Target, a RidA family protein from Actinomycetes: MTDKHETTTETEHETAGIDRINPEGLHATPGYHHITVVEAGRTAYLSGQCPLDLSGEVVGKGDLDAQIDQVAANALTALNAVGAGPEHVVRSLIHVVSSDEKVLARAWDRLNESVIASAFSTASTLIGVAQLGYPGQLVEVDLTAALPR

Starting binder, a 70-residue minibinder: SLSSFKGLSPEEAERLKRKYRRYYKWFREAVERAGAKTPEEIAKVAEAFREMMVMSEEEFRDMVEFNRQQ

The two are predicted to dock like this:
């Protein structure tokens, strides 16, 4: 049963060639990992996903939760287009228009409940920003994925 | 029943249950990572966890109780 490094196994959301590490000496995290190490291979750099529908309109102006849901759906579509899923994400950056840590925590929580929830077990950054590029835009998520072979 | 669930729709309650399972898992991981074993050490981890997750003492207590009822 026991191994010297048996702290992670295929019973987790494991993906071949991707190692997620929380080393001794760094603080505990709420779901993300401090370090993600990726074997050589093909990498997909997704553009920041915005809460736009197919017509190019921002969904749910003034409604952060609705915008998060749209961003998550858009991100999933983009990942699937290259044969990847959220489990292949190796880096995430989350931008939220707010200076309030409670709003940031809400966004983190909702993303971790979303259709791309497993994307946030990786190396992650969550920041509040003054403004994003589309009028009325409250959230943007930038993902990098290591493609399966 | 737990205060956190009062007045919620079935959909809202289900989302909160998923959140409390997820948060409890993260809290247990934080305790393990810190090597916290005594009640005092665990309480310090709990305090840091509540601050990081922006949880009130009541919300944290409800989360723990919900998971113990499972």
């Amino acid at each position: 049963m026991t191994d010297k490094h048996e702290t992670t196994t295929e019973t987790e959301h494991e993906t071949a060639g991707i190692d997620r590490i929380n080393p001794e000496g760094l603080h505990a995290t709420p779901g993300y990992h401090h370090i993600t190490v990726v074997e050589a291979g093909r990498t997909a750099y997704l553009s920041g996903q915005c809460p736009l529908d197919l017509s190019g309109e921002v969904v749910g102006k003034g409604d952060l939760d609705a915008q998060i849901d749209q961003v998550a759906a858009n991100a999933l579509t983009a990942l699937n287009a290259v044969g990847a899923g959220p489990e292949h994400v190796v880096r995430s950056l989350i931008h939220v228009v707010s200076s309030d840590e409670k709003v940031l925590a809400r966004a983190w929580d909702r993303l971790n409940e979303s259709v791309i929830a497993s994307a946030f077990s990786t190396a992650s950054t969550l920041i509040g920003v003054a403004q994003l590029g589309y009028p009325g835009q409250l959230v943007e998520v930038d993902l990098t994925a290591a493609l399966p072979r | 029943s737990l205060s956190s669930f009062k007045g919620l729709s079935p959909e809202e309650a289900e989302r909160l249950k998923r959140k409390y399972r997820r948060y409890y898992k993260w809290f247990r991981e934080a305790v393990e990572r810190a090597g916290a074993k005594t009640p005092e050490e665990i309480a310090k981890v709990a305090e840091a966890f509540r601050e990081m997750m922006v949880m009130s003492e009541e919300e944290f207590r409800d989360m723990v109780e919900f998971n113990r009822q499972q």

The site has two parts. One is a loop region of the target that includes N22, P23, E24, L26, H27, A28, P30 and G31, with H34 on a nearby strand. The other is a largely charged helical surface made up of E101, K102, A105, R106, W108, D109, R110, N112 and E113.

All structures and binding changes here come from computational modelling, not from measurement. Each design makes substitutions in the template, meaning the best binder so far. The first template is the starting binder, which the model cannot place on the target with confidence.

## Design 1

Gain, loss or no change from R18W with R22E?

Prediction: Loss. Two arginines in the binder's first helix give way to a bulky aromatic and an acid, lowering its positive charge. Neither version has a reliable pose, so no contact explains the result.

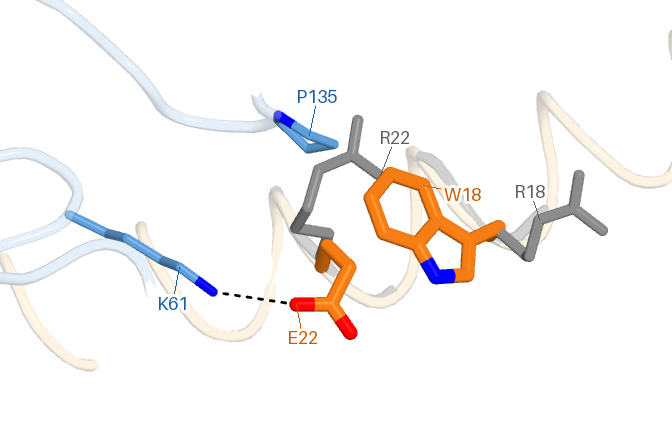
R18W and R22E with target K61 and P135, the old binder laid onto the new pose; in close-ups, old side chains are gray, new ones orange and target residues blue. The close-ups each come from a single predicted structure, whose polar contacts are dashed; the description keeps to bonds found in a majority of the models.

## Design 2

Were the binder to carry E29Y, how would it fare against the template?

Prediction: Likely worse. An acid in the first helix becomes an aromatic ring. The binder's placement stays uncertain, and the cause of the decline is unclear.

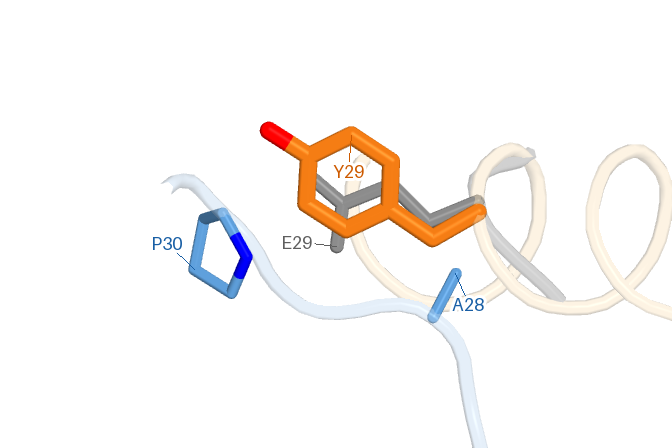
E29Y with target A28 and P30, the old binder laid onto the new pose.

## Design 3

Do R22L and M53A together disrupt association with the target?

Prediction: Yes, modelled association suffers. The pair removes a charge from the first helix and shortens a hydrophobic side chain in the second. Without a dependable pose, neither can be singled out.

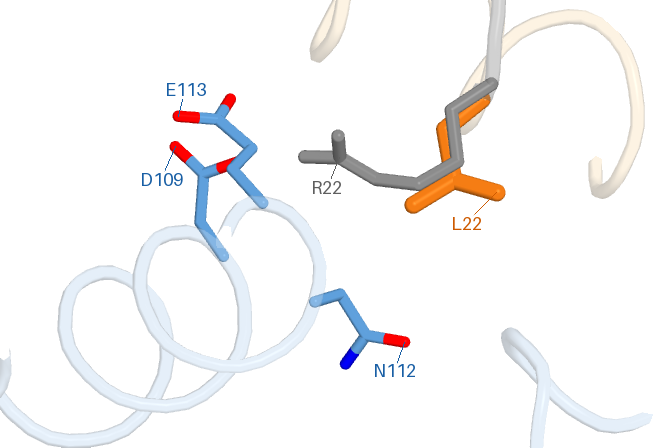
R22L with target D109, N112 and E113.

## Design 4

Is the R22Y variant a stronger or weaker binder than the template?

Prediction: Weaker. This substitution stands alone, so arginine is favored over tyrosine at binder position 22 in this background. There are still no trustworthy contacts to say why.

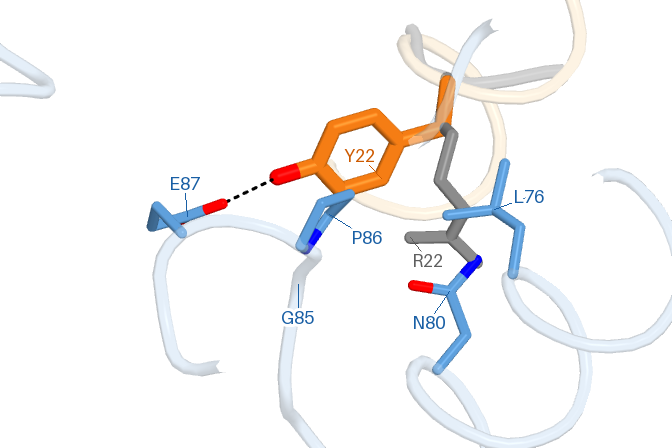
R22Y with target L76, N80, G85, P86 and E87, the old binder laid onto the new pose.

## Design 5

Does R18Y raise binding?

Prediction: It doesn't; computed binding is about flat. Trading this charge for a ring leaves the pose unresolved, and the starting binder remains the template.

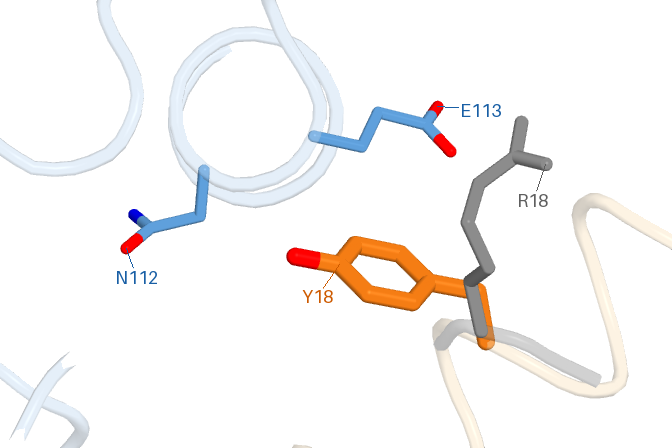
R18Y with target N112 and E113.

## Design 6

True or false: K19R would boost the binder's affinity for the target.

Prediction: True, predicted affinity goes up. A credible pose emerges, with binder R19 lying against target D109 and forming a salt bridge to it. Lysine has the same charge, but arginine reaches farther and its flat guanidinium group can engage both oxygens of a carboxylate, which may explain the gain.

In this pose, the binder's first helix spans the site, with its R15 paired to target E113 and its R33 at the target loop. K19R enters the template.

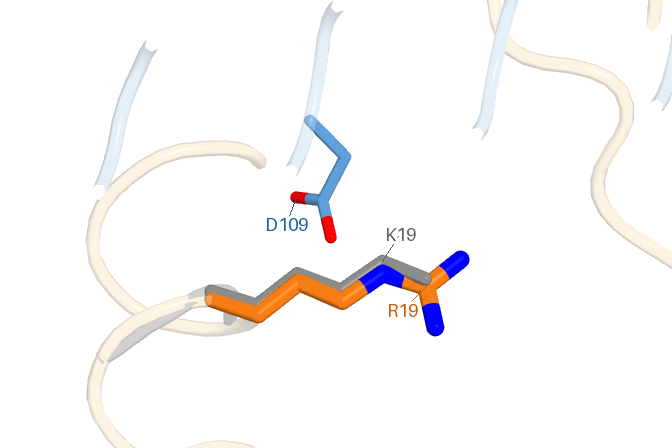
K19R with target D109.

## Design 7

Gain, loss or no change from R15A with W26F?

Prediction: A large loss. In the template, binder R15 forms a salt bridge with target E113, despite sitting near the target's positive R110. Binder W26 rests against target P30, G31, W108 and N112, linking loop and helix.

Alanine cannot make the salt bridge, and phenylalanine offers a smaller ring. Either could be why the model can no longer place the binder.

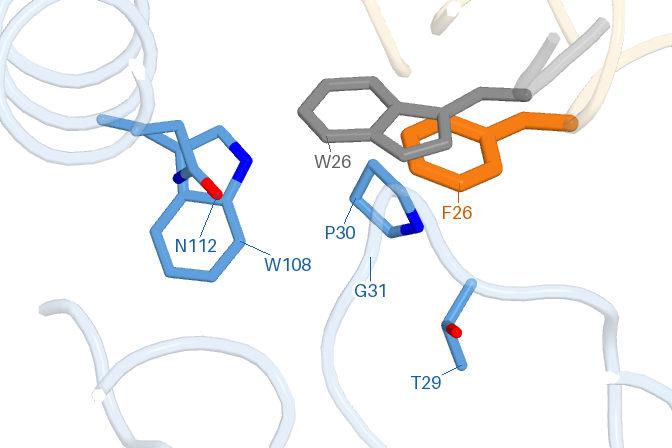
W26F with target T29, P30, G31, W108 and N112.

## Design 8

Were the binder to carry R22I and Y23H, how would it fare against the template?

Prediction: Likely better. Binder R22 has a salt bridge and a backbone hydrogen bond to target D109 and leans on target N112, whereas I22 only grazes target N112 and E113. Binder H23 keeps the hydrogen bond that Y23 makes to target D109, with less packing.

The neighbors also rearrange. Binder R19 gains packing and a salt bridge with target E113, while binder R18 loses its bridge to that residue and binder R15 its packing. Fewer arginines crowding the same acids may help, though the direct contacts alone do not account for the gain. Both substitutions are carried forward, their separate effects unknown.

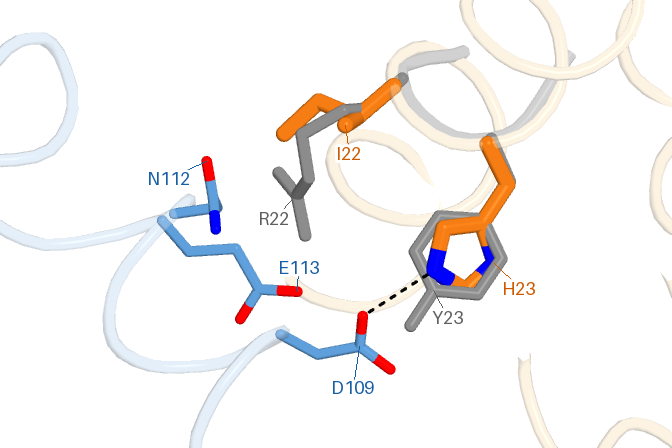
R22I and Y23H with target D109, N112 and E113.

## Design 9

Do E29Y and R33K together disrupt association with the target?

Prediction: Yes, modelled association is badly disrupted. Binder E29 has no lasting target contact, but binder R33 hydrogen-bonds to the backbone of target N22, P23 and L26 and lies along N22 and A28. The variant has no reliable pose.

Lysine's single amino group may be unable to reproduce that spread of bonds. However, E29Y is also unfavorable alone in design 2, so both may contribute.

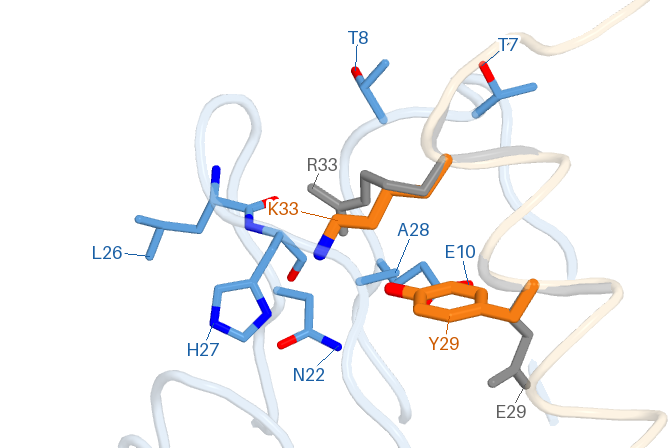
E29Y and R33K with target T7, T8, E10, N22, L26, H27 and A28, the variant laid onto the template's pose.

## Design 10

Is the variant with R33K and V64M a stronger or weaker binder than the template?

Prediction: Much weaker. The pose again becomes uncertain. Binder V64, in the third helix, makes no persistent contact with the target, so suspicion falls on the loss of binder R33's bonds to the loop. An effect of methionine on the binder's own fold remains possible.

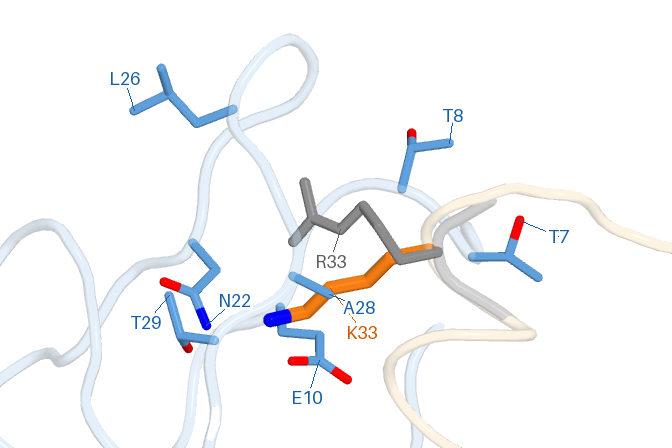
R33K with target T7, T8, E10, N22, L26, A28 and T29, the variant laid onto the template's pose.

## Design 11

Do F5M and E29Y together raise binding?

Prediction: They don't; computed binding falls sharply. Neither binder F5, in a loop near the N-terminus, nor binder E29 holds a regular contact with the target, yet the variant loses its defined pose. The contacts offer no explanation, though every design with E29Y has fared worse than its template.

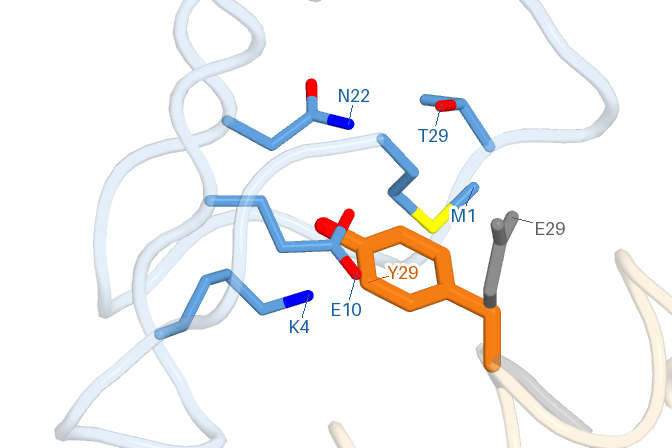
E29Y with target M1, K4, E10, N22 and T29, the variant laid onto the template's pose.

## Design 12

True or false: R18A with R19A would boost affinity.

Prediction: False; predicted affinity drops steeply. Binder R18 lies against target E113, while binder R19 contacts target D109 and E113 and forms a salt bridge with the latter. Alanines supply neither reach nor charge, and no convincing pose remains. Given design 6, losing R19 is the likelier cause, although the pair does not isolate it.

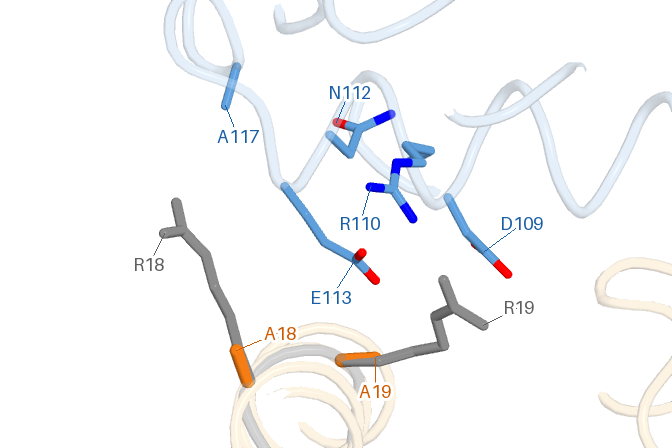
R18A and R19A with target D109, R110, N112, E113 and A117, the variant laid onto the template's pose.

## Design 13

Gain, loss or no change from R33K with V54G?

Prediction: A large loss. Besides replacing the arginine at the target loop, this design strips the side chain from binder V54, which sits in a loop and nestles against target E101, K102 and A105. Glycine offers nothing to fill that space and adds flexibility. With two separate contact patches altered, the model finds no secure placement.

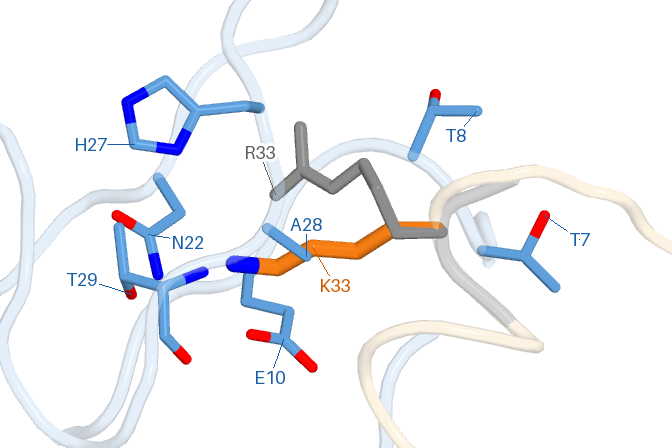
R33K with target T7, T8, E10, N22, H27, A28 and T29, the variant laid onto the template's pose.

## Design 14

Were the binder to carry R18N and R33Y, how would it fare against the template?

Prediction: Likely far better. Binder Y33 keeps hydrogen bonds to the backbone of target P23 and L26, giving up the one to N22. Its packing extends beyond arginine's contacts with target N22 and A28 to include P23, L26 and H27. A broad ring with a hydrogen-bond donor seems well suited to this loop. Binder N18 merely brushes target E113, where R18 lies against it.

Elsewhere, binder H23 settles against target D109 and the backbone of binder M53 gains a hydrogen bond to target R106, although binder R19 now sits near that positive residue. The contacts point toward Y33, but neither substitution is tested alone. Both enter the template.

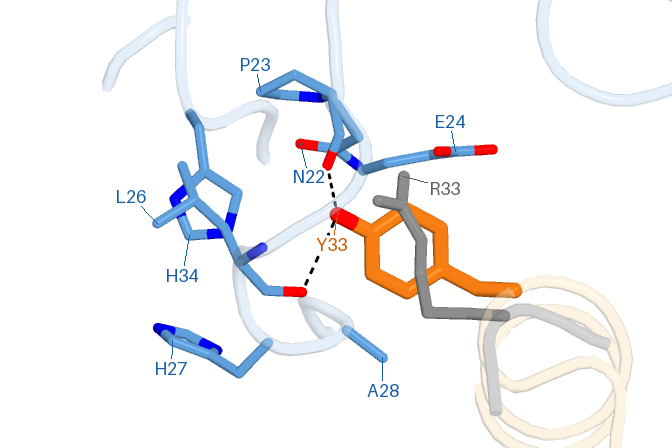
R33Y with target N22, P23, E24, L26, H27, A28 and H34.

## Design 15

Do A30E and Y33V together disrupt association with the target?

Prediction: Yes, modelled association weakens greatly. Binder E30 makes fuller contact with target A28 than alanine does, but binder V33 retains only A28 from tyrosine's loop contacts and loses the hydrogen bonds. The pose shifts, costing binder H23 its packing on target D109 and binder M53 its bond to target R106. Valine is probably too short and nonpolar here, though the added acid may also matter.

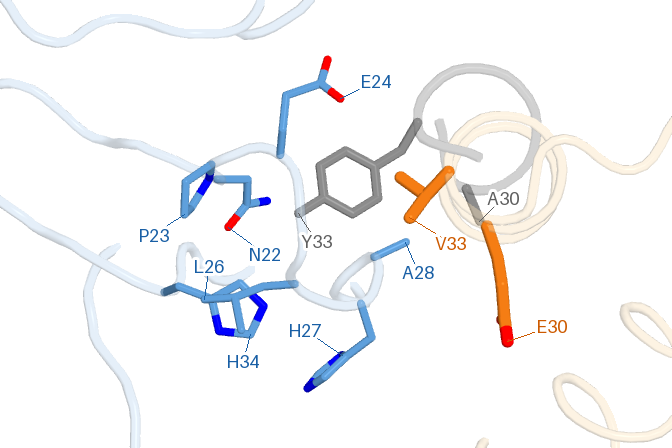
A30E and Y33V with target N22, P23, E24, L26, H27, A28 and H34.

## Design 16

Is the variant with R15P and R19Y a stronger or weaker binder than the template?

Prediction: Much weaker. Binder R15 loses its salt bridge to target E113, and binder R19 its bridges to target D109 and E113. Proline hardly reaches E113 and may distort the helix, while tyrosine only rests against D109. Binder I22 gains contact with target E113, but the backbones of binder M53 and V54 lose their bonds to target R106.

Removing the arginines relieves their closeness to target R106 and R110, which apparently does not make up for leaving the acids unpaired.

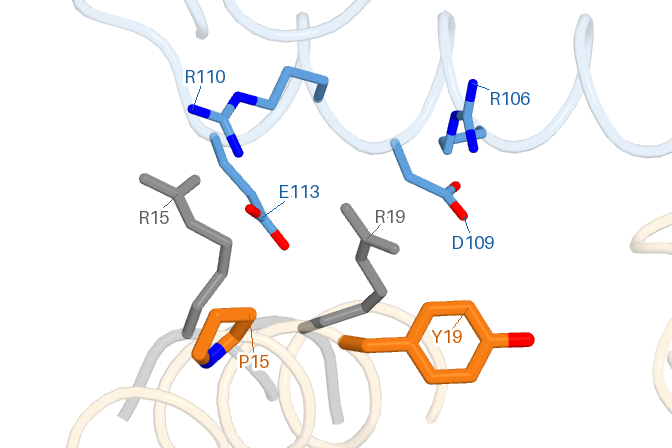
R15P and R19Y with target R106, D109, R110 and E113.

## Design 17

Does Y33H raise binding?

Prediction: It doesn't; computed binding is about level. Binder H33 keeps the backbone hydrogen bond to target L26 and the packing against H27 and A28. It adds target E24 while giving up the other loop contacts. A smaller ring that can still donate a hydrogen bond appears sufficient. The template keeps Y33.

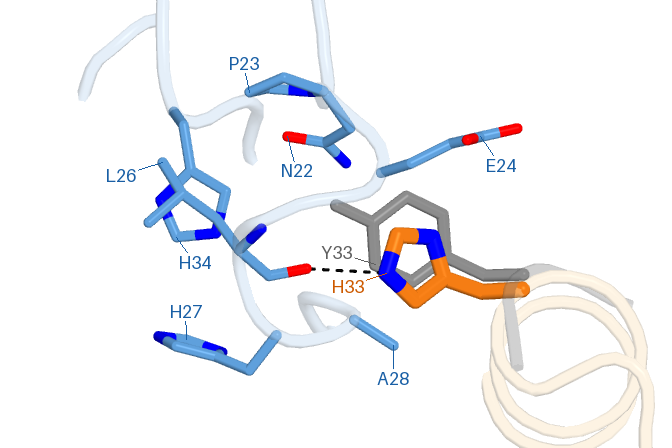
Y33H with target N22, P23, E24, L26, H27, A28 and H34.

## What the target wants

The best binder overall is design 14, which carries R18N, K19R, R22I, Y23H and R33Y. It has a confidently modelled interface and is predicted to bind far better than the starting binder.

Final sequence: SLSSFKGLSPEEAERLKNRYRIHYKWFREAVEYAGAKTPEEIAKVAEAFREMMVMSEEEFRDMVEFNRQQ

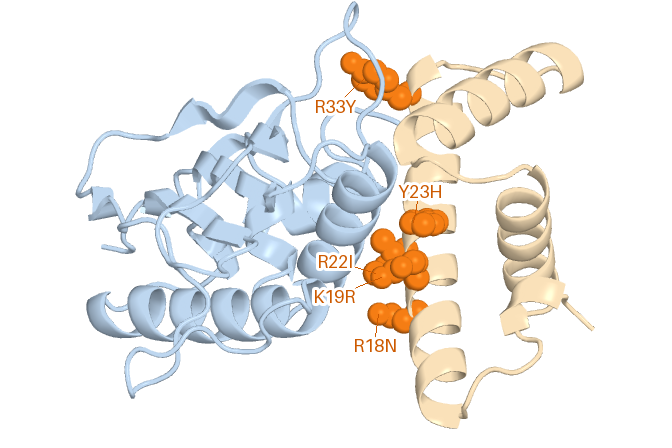
The whole final complex, with the target pale blue, the binder pale orange and side chains that differ from the start as orange spheres.

At the target's acidic D109 and E113, the predictions favor arginine at binder position 19, preferred directly over lysine, supported by R15 and a hydrogen-bonding residue such as H23. Binder positions 18 and 22 need not stay charged in this arrangement.

At the target loop from N22 to A28, they favor a ring that can hydrogen-bond to the backbone, with tyrosine and histidine about equal at binder position 33. Between loop and helix, the modelled interface rests on the large aromatic W26. Binder M52 and M53 add hydrophobic contact with target P30, binder V54 fits against target E101, K102 and A105, and the backbones of M53 and V54 bond to target R106.

The predictions argue against tyrosine at binder position 29. They also disfavor lysine or valine at 33, removing the arginines at 15 and 19, and shrinking W26 or V54, though those warnings all come from paired substitutions.